# Shaping a nanobody against a Panacea domain protein

The target is an antitoxin SocA-like Panacea domain-containing protein from an unclassified Candidatus Kentron, possibly just one domain of it. The nanobody's site combines helical surfaces with neighbouring loops.

Target sequence: MNRIIEDCLELLDGVSSSIRLKRGTVVSAEIMQSAYFLGWIHGFVTSNVVWRCMYKFDKPTMGFTIDGVLNSYFGEDADEKIERIESLLSNQNPEFLEGLDKGKVVADVIAGEIPERHPIVNAARKKLREWGHDPDARENTGRFFGVLVKVSLEDYFAPDWHKKSINIE

Starting nanobody: QVQLVESGGGLVQAGGTLKLSCAASGSSVSEYFLAWYRQAPGKQRELVASININGGIEYADSVKGRFTISKDNAENTLYLRMNSLKPEDTAVYYCKAFKNGLLDFSEYWGQGTQVTVSS

The two are predicted to dock like this:
């Protein structure tokens, strides 16, 4: 397996484990089908591969690498999930594009390409400060990444993220 | 879209100094990851120096302490100041602008400028 694919899968395992810990041992089928989650994964994988490969590989080779990561990540469901990603992207689905933007930003920050005005960057810095850590200190880089994943995924999938009706209590 | 034109190359004695320029048009250099590459005869193109969108700078080990990358957003120009030049610095130097956009990435190359360092 390509080293780049392995490194991307290790990062994605960390992301999936964070969500799994909140929702049990497996990311729920409902979350895995959501346009936001699929957008986030696609944006994260695409941007991560691009920053890692930009010195070496052409666009077709980057595309092969991205497909390799997605196939390994989704496993048996890969053909279905990739087809759905292509449809959501082609249709410019707004939830997909929101996830895409935030997943991309997390990968950009890992690459050292920080979009300083992006809302999730600001939110992650605020949260890190609330926890008593300086977000600009080098020793907190790993914490900053973890908080970015949390604010871009965990906050979106709060317990009532699917709120479809109002219950009287 | 950005167009890039390099200038400032030439023949220089070992120990000498050159300043390369990469004039950009069509877009602001502030939007891009910017880099200088070089390609010596019979060798692969290699990264020399880069400056990211936050101003973070990296150098190839072979040029650290001798070369300085910089940009001027007002002049829309990327620079490479090369001091203490050596014969092994002889190459065609290229500038590159790179943007990792939401839906796709874009990369743009200049046509290159020859640097020749004589002993």
């Amino acid at each position: 397996m390509n080293r780049i694919i392995e490194d991307c899968l290790e990062l994605l395992d960390g992301v999936s484990s964070s969500i799994r810990l909140k929702r049990g041992t497996v990311v729920s089928a409902e979350i895995m089908q959501s346009a936001y989650f699929l957008g986030w994964i696609h944006g994260f994988v695409t941007s991560n591969v691009v920053w890692r490969c930009m010195y070496k590989f052409d666009k077709p080779t980057m595309g092969f690498t991205i497909d390799g990561v997605l196939n390994s990540y989704f496993g048996e469901d890969a053909d279905e999930k990739i087809e759905r990603i292509e449809s959501l992207l082609s249709n410019q689905n707004p939830e997909f594009l929101e996830g895409l933007d935030k997943g991309k930003v997390v990968a950009d920050v890992i690459a050292g390409e920080i979009p300083e005005r992006h809302p999730i960057v600001n939110a992650a810095r605020k949260k890190l400060r609330e926890w008593g850590h300086d977000p600009d200190a080098r020793e907190n880089t790993g914490r900053f990444f973890g908080v970015l994943v949390k604010v871009s995924l965990e906050d979106y999938f709060a317990p009532d993220w699917h709120k479809k009706s109002i219950n009287i209590e | 879209q950005v167009q890039l034109v390099e200038s400032g190359g030439g023949l220089v004695q070992a120990g000498g100094t050159l300043k390369l320029s990469c004039a950009a048009s069509g877009s602001s250099v502030s939007e891009y990851f910017l880099a200088w590459y070089r390609q010596a005869p019979g060798k692969q193109r290699e990264l020399v120096a880069s400056i990211n969108i936050n101003g973070g700078i990296e150098y190839a080990d072979s040029v650290k302490g001798r070369f300085t990358i910089s940009k001027d957003n007002a002049e829309n120009t990327l620079y490479l100041r090369m001091n203490s030049l050596k014969p092994e610095d002889t190459a065609v130097y290229y500038c590159k602008a790179f943007k990792n956009g939401l839906l796709d990435f874009s990369e743009y190359w200049g046509q290159g400028t020859q640097v020749t360092v004589s002993s």

All structures and binding effects here come from computation, not measurement. Numbering is sequential along each chain, without an antibody scheme. Mutations are always in the nanobody, and each round is compared with the parent sequence, the best design so far.

## CDR2 and CDR3 across the site

Round 1 makes Asn54Leu/Asn100Arg. Asn54 hydrogen-bonds to the backbone of target Ile114, while Asn100 bonds to target Ser47 and the Lys104 backbone and rests against Val50 and Trp51. Computed binding goes down sharply. No reliable pose emerges, but losing two small hydrogen-bonding amides is a plausible cause.

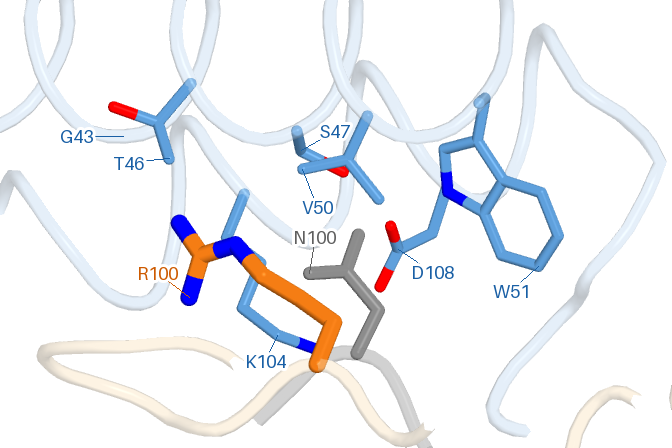
Asn100Arg near target Ser47, Trp51 and Lys104, with the old side chain gray, the new one orange and target residues blue. Each close-up shows one of several predicted models, with close polar atoms joined by dashes; the discussion ignores those that don't recur across predictions.

Round 2 tries Ile53Leu/Leu102Tyr/Asp104Asn. Ile53 contacts target Glu113, Leu102 lies against target Leu100 and Asp101, and Asp104 forms a salt bridge with target Lys59. The predicted loss is large. The nanobody cannot be placed confidently, so the culprit is unclear.

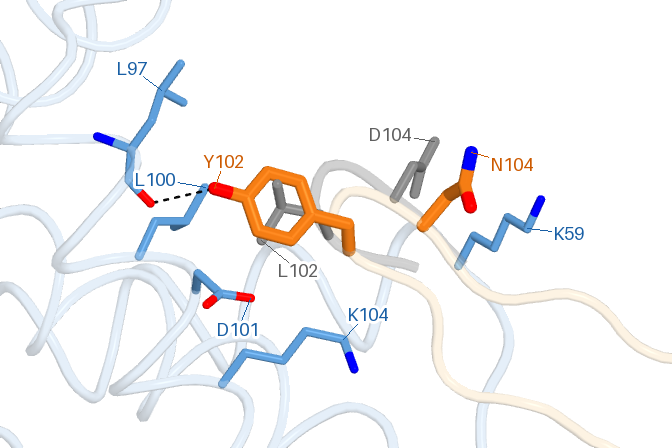
Leu102Tyr/Asp104Asn beside target Lys59, Leu100 and Asp101.

## CDR1 and the CDR3 contacts

Round 3 introduces Phe33Arg/Phe105Val. Phe33 sits on target Trp51 and Met54, and Phe105 on target Val50, Lys59 and Met62. The variant is predicted to bind better and becomes the parent sequence.

Arg33 keeps contact with target Met54, hydrogen-bonds to Tyr55 and forms a salt bridge with Glu113. Val105 touches target Val50 and Phe57. Nanobody Phe98 and Glu107 also reach Phe57, and nanobody Glu58 bonds to target Tyr55, while the Asp104 salt bridge disappears. Arginine probably suits this partly greasy, partly polar spot, though either mutation could drive the gain.

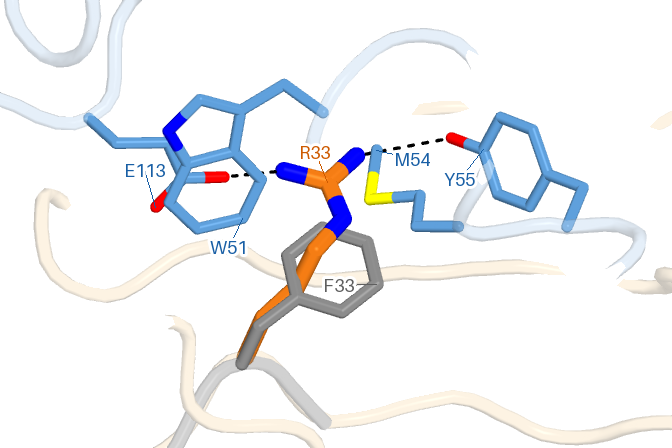
Phe33Arg among target Trp51, Met54, Tyr55 and Glu113.

In round 4, Arg33Lys/Phe98Leu replaces that arginine and a ring touching target Val50, Trp51, Met54 and Phe57. The pair is predicted to destabilize the complex strongly. Lys33 keeps the salt bridge but lacks the bond to target Tyr55, and Leu98 reaches only Trp51 and Met54. Preserving charge and hydrophobicity is apparently not enough.

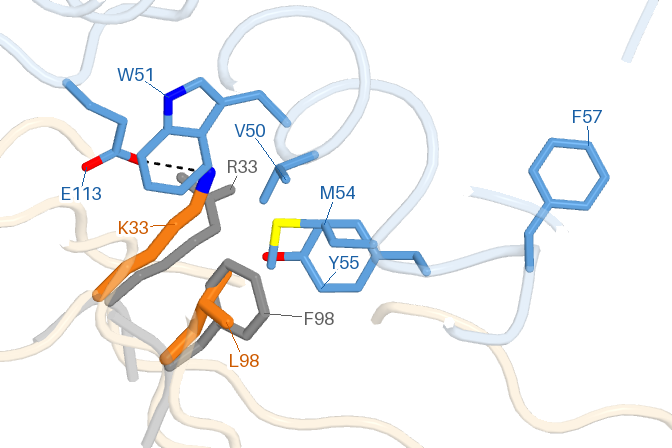
Arg33Lys/Phe98Leu with target Val50, Trp51, Tyr55, Phe57 and Glu113.

Round 5 tests Gly101Ile/Leu102Ile/Val105Ile. Gly101 grazes target Lys104, Leu102 meets target Leu100 and Asp101, and Val105 meets Val50 and Phe57. Computed binding falls steeply. There is no dependable pose, though added bulk branching close to the backbone may distort CDR3.

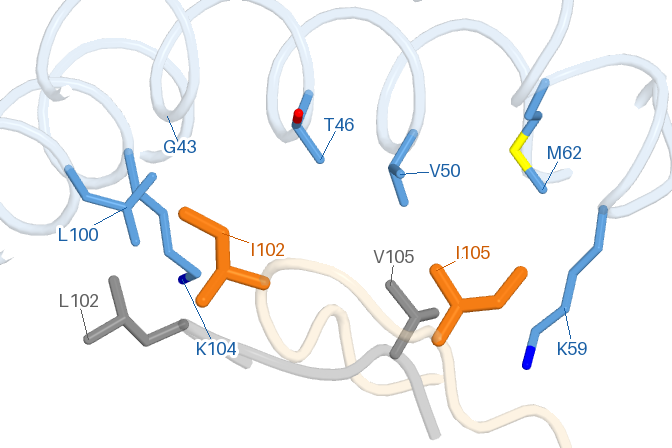
Leu102Ile/Val105Ile near target Val50, Leu100 and Lys104.

Round 6 brings Lys99Arg/Asn100His/Val105Phe. Lys99 has no steady partner, Asn100 bonds to target Ser47 and Lys104, and Val105 touches target Val50 and Phe57. This variant is predicted to bind far worse. Its placement is uncertain, but histidine may fit poorly where the smaller amide sits.

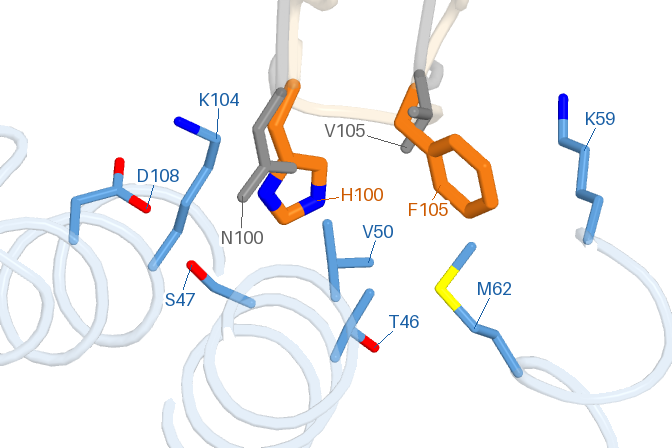
Asn100His/Val105Phe beside target Ser47, Val50, Lys59 and Lys104.

## CDR2 and the target loops

Round 7 makes Ile53Arg/Gly56Asn/Asp104Glu. Ile53 only brushes target Glu113 and Ile114, and the other two have no lasting contact. The result is a predicted gain, and all three join the parent sequence. Arg53 hydrogen-bonds to the backbone of target Glu113, Asn56 lightly touches Gly112, and nanobody Glu104 stays free. The new bond, with positive charge beside an acidic loop, may explain the improvement.

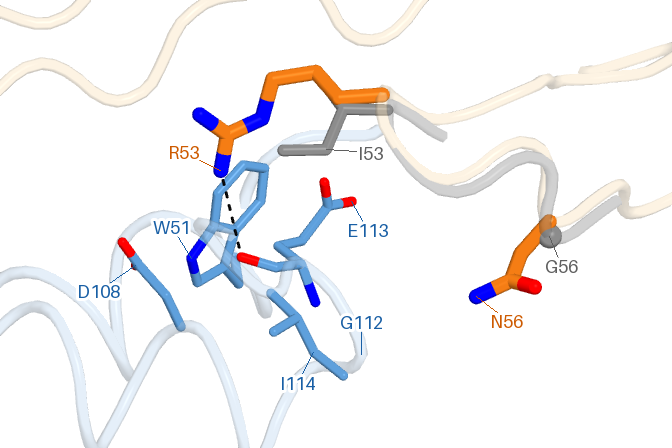
Ile53Arg/Gly56Asn alongside target Gly112, Glu113 and Ile114.

Round 8, Ser50Lys/Leu102Ile, changes a serine grazing target Tyr55 and the leucine on target Leu100 and Asp101. It is predicted to be very harmful, leaving no trustworthy pose. Leu102Ile is shared with round 5, which makes it a suspect, but lysine could also crowd Tyr55.

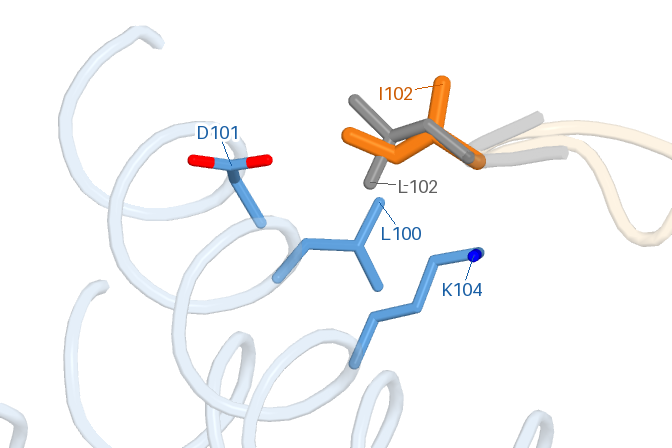
Leu102Ile with target Leu100, Asp101 and Lys104.

Round 9 pairs Glu58Leu/Phe98Ile. Glu58 hydrogen-bonds to target Tyr55, and Phe98 covers the target's hydrophobic patch of Val50, Trp51, Met54 and Phe57. A large predicted loss follows. Leu58 hardly reaches Tyr55 and Ile98 retains only Met54, so both the missing bond and the reduced coverage probably matter.

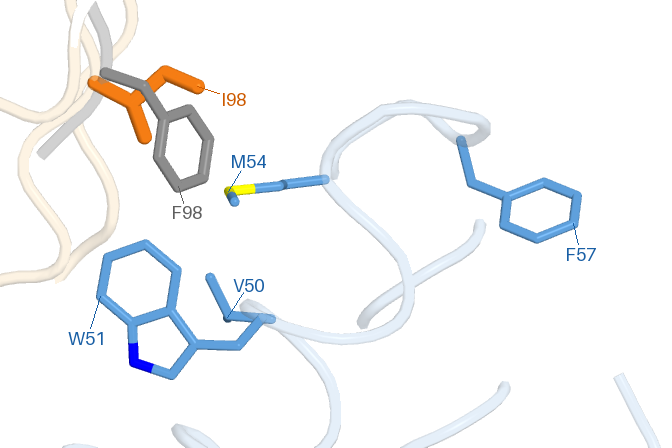
Phe98Ile at target Val50, Trp51, Met54 and Phe57.

Round 10 tries Asn52Lys/Asn54Ile/Glu58Arg. Asn52 bonds to the target backbone at Gly112, Asn54 to the Ile114 backbone and Glu116, and Glu58 to Tyr55. Computed binding drops heavily. No convincing pose is found, but the loop backbone may need short polar partners at just the right distance.

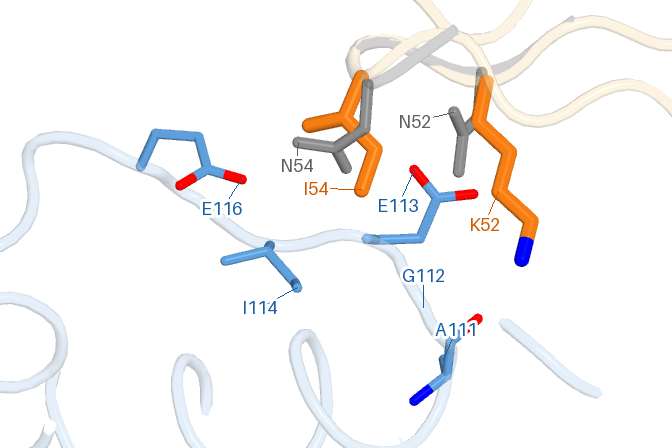
Asn52Lys/Asn54Ile laid onto the parent's pose near target Gly112, Glu113, Ile114 and Glu116.

## Position 33 and the surrounding interface

Round 11 introduces Arg33Met/Glu58Ile/Leu102Val. Arg33 links target Met54, Tyr55 and Glu113, Glu58 bonds to Tyr55, and Leu102 rests on target Leu100 and Asp101. The design is predicted to bind much worse. Met33 keeps only Met54, Ile58 skims Tyr55, and Val102 touches target Leu100 and Lys104. Stripping away the polar network around Tyr55 is the likely cost.

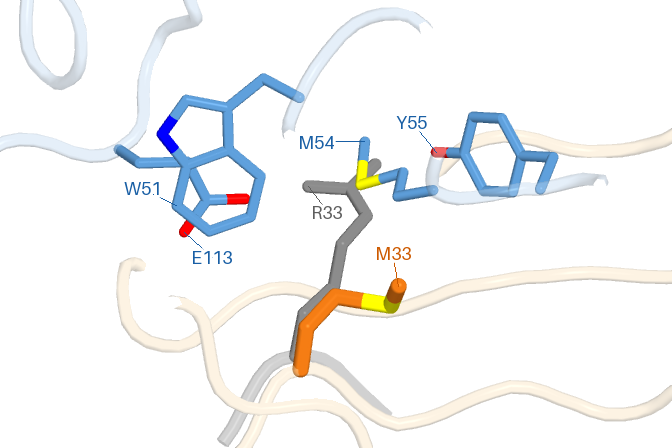
Arg33Met among target Trp51, Met54, Tyr55 and Glu113.

In round 12, Arg33Trp/Asn100Asp replaces the same arginine and the amide bonded to target Ser47 and Lys104. The predicted loss is severe. Trp33 lies on target Met54 and Tyr55 without arginine's polar bonds. Asp100 preserves the amide's hydrogen bonds but brings negative charge close to target Asp108, probably causing repulsion.

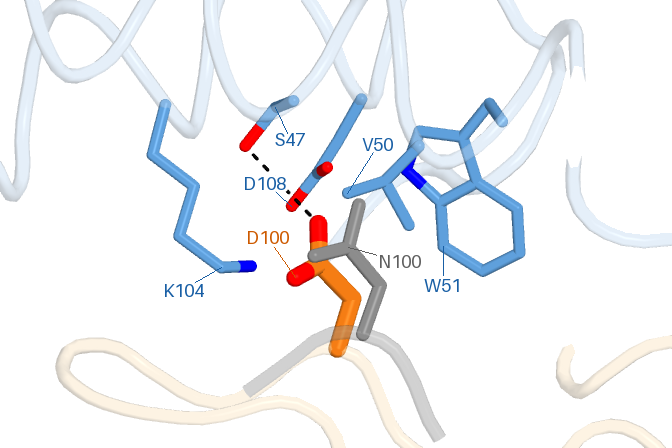
Asn100Asp beside target Ser47, Lys104 and Asp108.

Round 13 tests Arg33Phe/Leu102Gly, changing the partner of target Tyr55 and Glu113 and that of target Leu100 and Asp101. Computed binding goes down, though less drastically than in round 12. Phe33 contacts Met54 and Tyr55 but cannot form the salt bridge. Gly102 makes little contact, while nanobody Leu103 settles onto target Leu89 and Leu100, perhaps partly compensating.

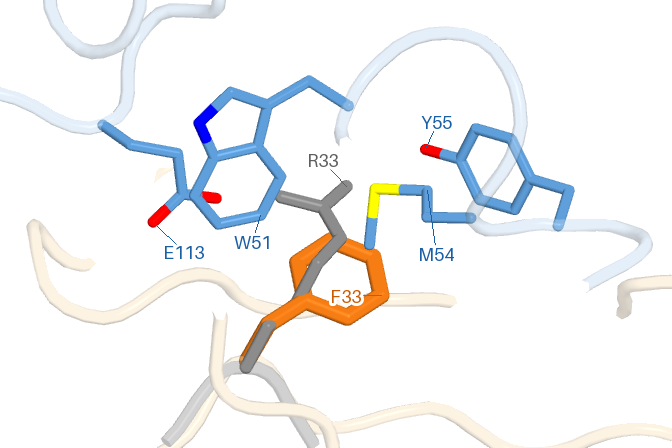
Arg33Phe with target Trp51, Met54, Tyr55 and Glu113.

## Around target Tyr55 and the edges of the site

Round 14 makes Glu58Asp/Lys96Arg/Lys99Arg. Glu58 bonds to target Tyr55, Lys96 bonds to the backbone of target Met54, and Lys99 has no regular contact. The combination is predicted to stabilize the complex and is carried into the parent sequence. Asp58 and Arg96 keep those bonds, Arg99 stays free, and nanobody Arg33 and Ser50 now press against Tyr55. A snugger fit around that ring may be responsible.

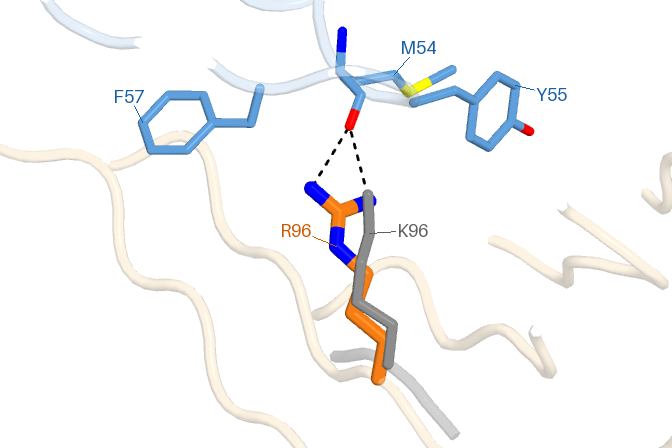
Lys96Arg near target Met54, Tyr55 and Phe57.

Round 15 brings Leu103Arg/Glu107Tyr. Leu103 lightly touches target Leu89, Leu97 and Leu100, and Glu107 leans on target Phe57. The pair is predicted to be strongly harmful. Arg103 skims target Gln92 and Leu97, Tyr107 contacts Lys59 instead, and nanobody Tyr37 and Asp58 lose their bonds to target Tyr55. A charge beside the leucines, or the bulkier ring, may shift the binder.

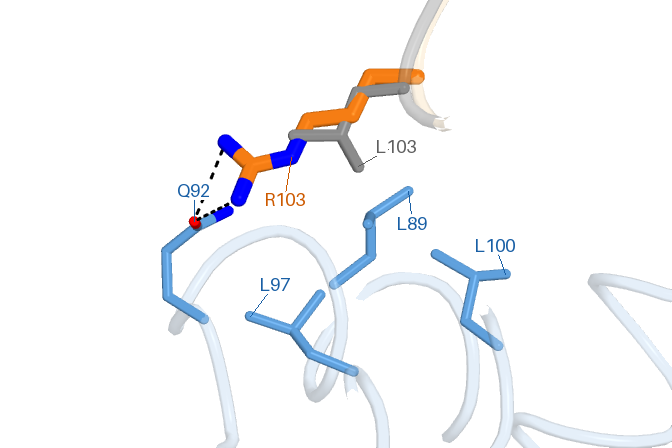
Leu103Arg beside target Leu89, Gln92, Leu97 and Leu100.

Round 16, Asn54Val/Asn100Lys, replaces one amide bonded to target Ile114 and Glu116 and another bonded to target Ser47 and Lys104. Computed binding plunges and the pose becomes unreliable. As in round 1, at least one of these asparagines seems important.

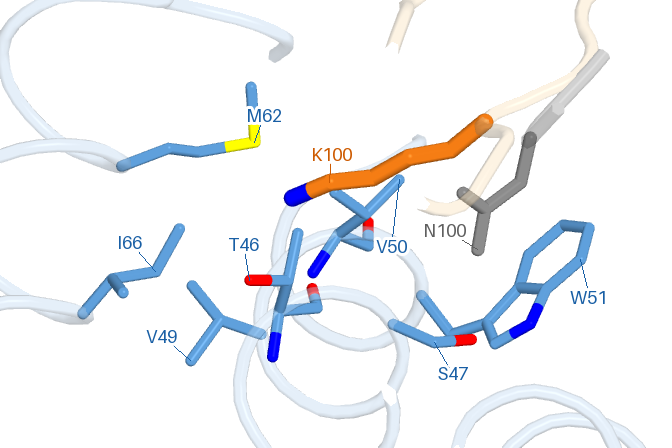
Asn100Lys laid onto the parent's pose near target Ser47, Val50 and Trp51.

Round 17 tries Ser50Ala/Arg53Leu. Ser50 touches and hydrogen-bonds to target Tyr55, and Arg53 now lies along target Glu113 and Pro115. The variant is predicted to bind far worse. Leu53 still contacts Glu113, but Ala50 loses Tyr55, and the bonds from nanobody Asp58 to Tyr55 and Asn54 to Glu116 vanish. These polar contacts appear to support one another.

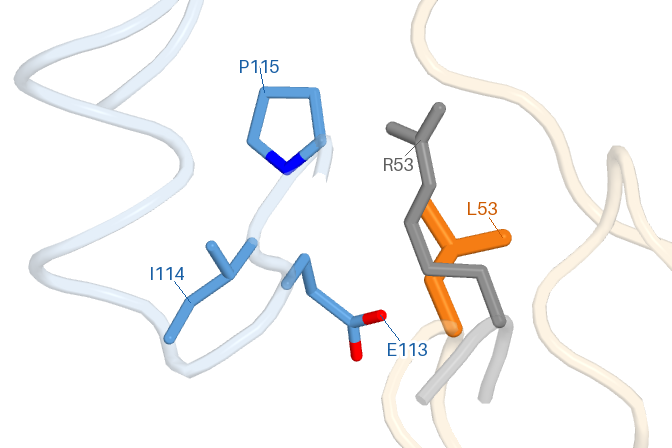
Arg53Leu alongside target Glu113, Ile114 and Pro115.

Round 18 tests Ser50Asp/Asn52Val, changing hydrogen-bond partners of target Tyr55 and the Gly112 backbone. It gives a large predicted loss. Asp50 still bonds to Tyr55, but Val52 merely rests on target Glu113. The missing backbone bond is a likely cause, although the added charge could contribute.

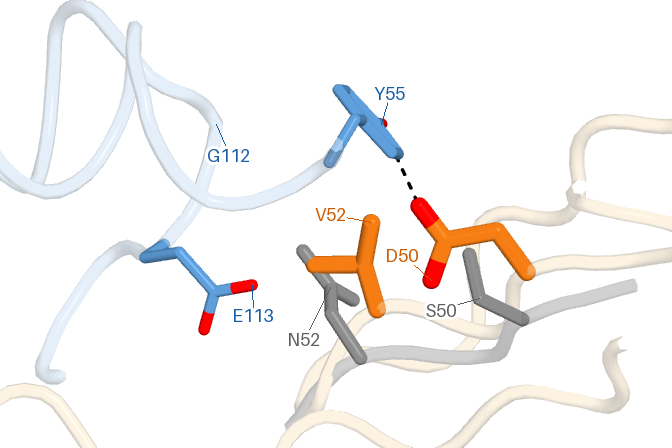
Ser50Asp/Asn52Val with target Tyr55, Gly112 and Glu113.

## The whole interface

The best design is the round 14 parent sequence, carrying Phe33Arg/Ile53Arg/Gly56Asn/Glu58Asp/Lys96Arg/Lys99Arg/Asp104Glu/Phe105Val. It is predicted to bind far better than the starting nanobody, with a confidently modelled interface.

Final sequence: QVQLVESGGGLVQAGGTLKLSCAASGSSVSEYRLAWYRQAPGKQRELVASINRNGNIDYADSVKGRFTISKDNAENTLYLRMNSLKPEDTAVYYCRAFRNGLLEVSEYWGQGTQVTVSS

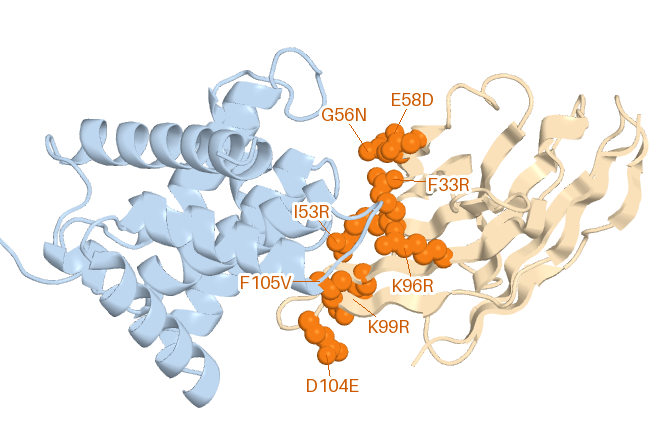
The final complex, with the target pale blue, the nanobody pale orange and side chains that differ from the start as orange spheres.

No mutation is tested alone, so individual preferences are inferences. The predictions favor a polar network around target Tyr55: nanobody Arg33, which also pairs with target Glu113, plus Ser50 and an acid at 58, with Arg96 bonding to the adjacent target backbone. Along the target's Gly112 to Glu116 loop, they favor asparagines at nanobody positions 52, 54 and 56 and arginine at 53.

On the helical face, they favor nanobody Phe98 spanning the hydrophobic patch, Val105 beside it, a neutral Asn100 bonding to target Ser47, and Leu102 on target Leu100. They disfavor hydrophobic replacements for the hydrogen-bonding residues, smaller aliphatic side chains at nanobody position 98, and bulk or charge at 100.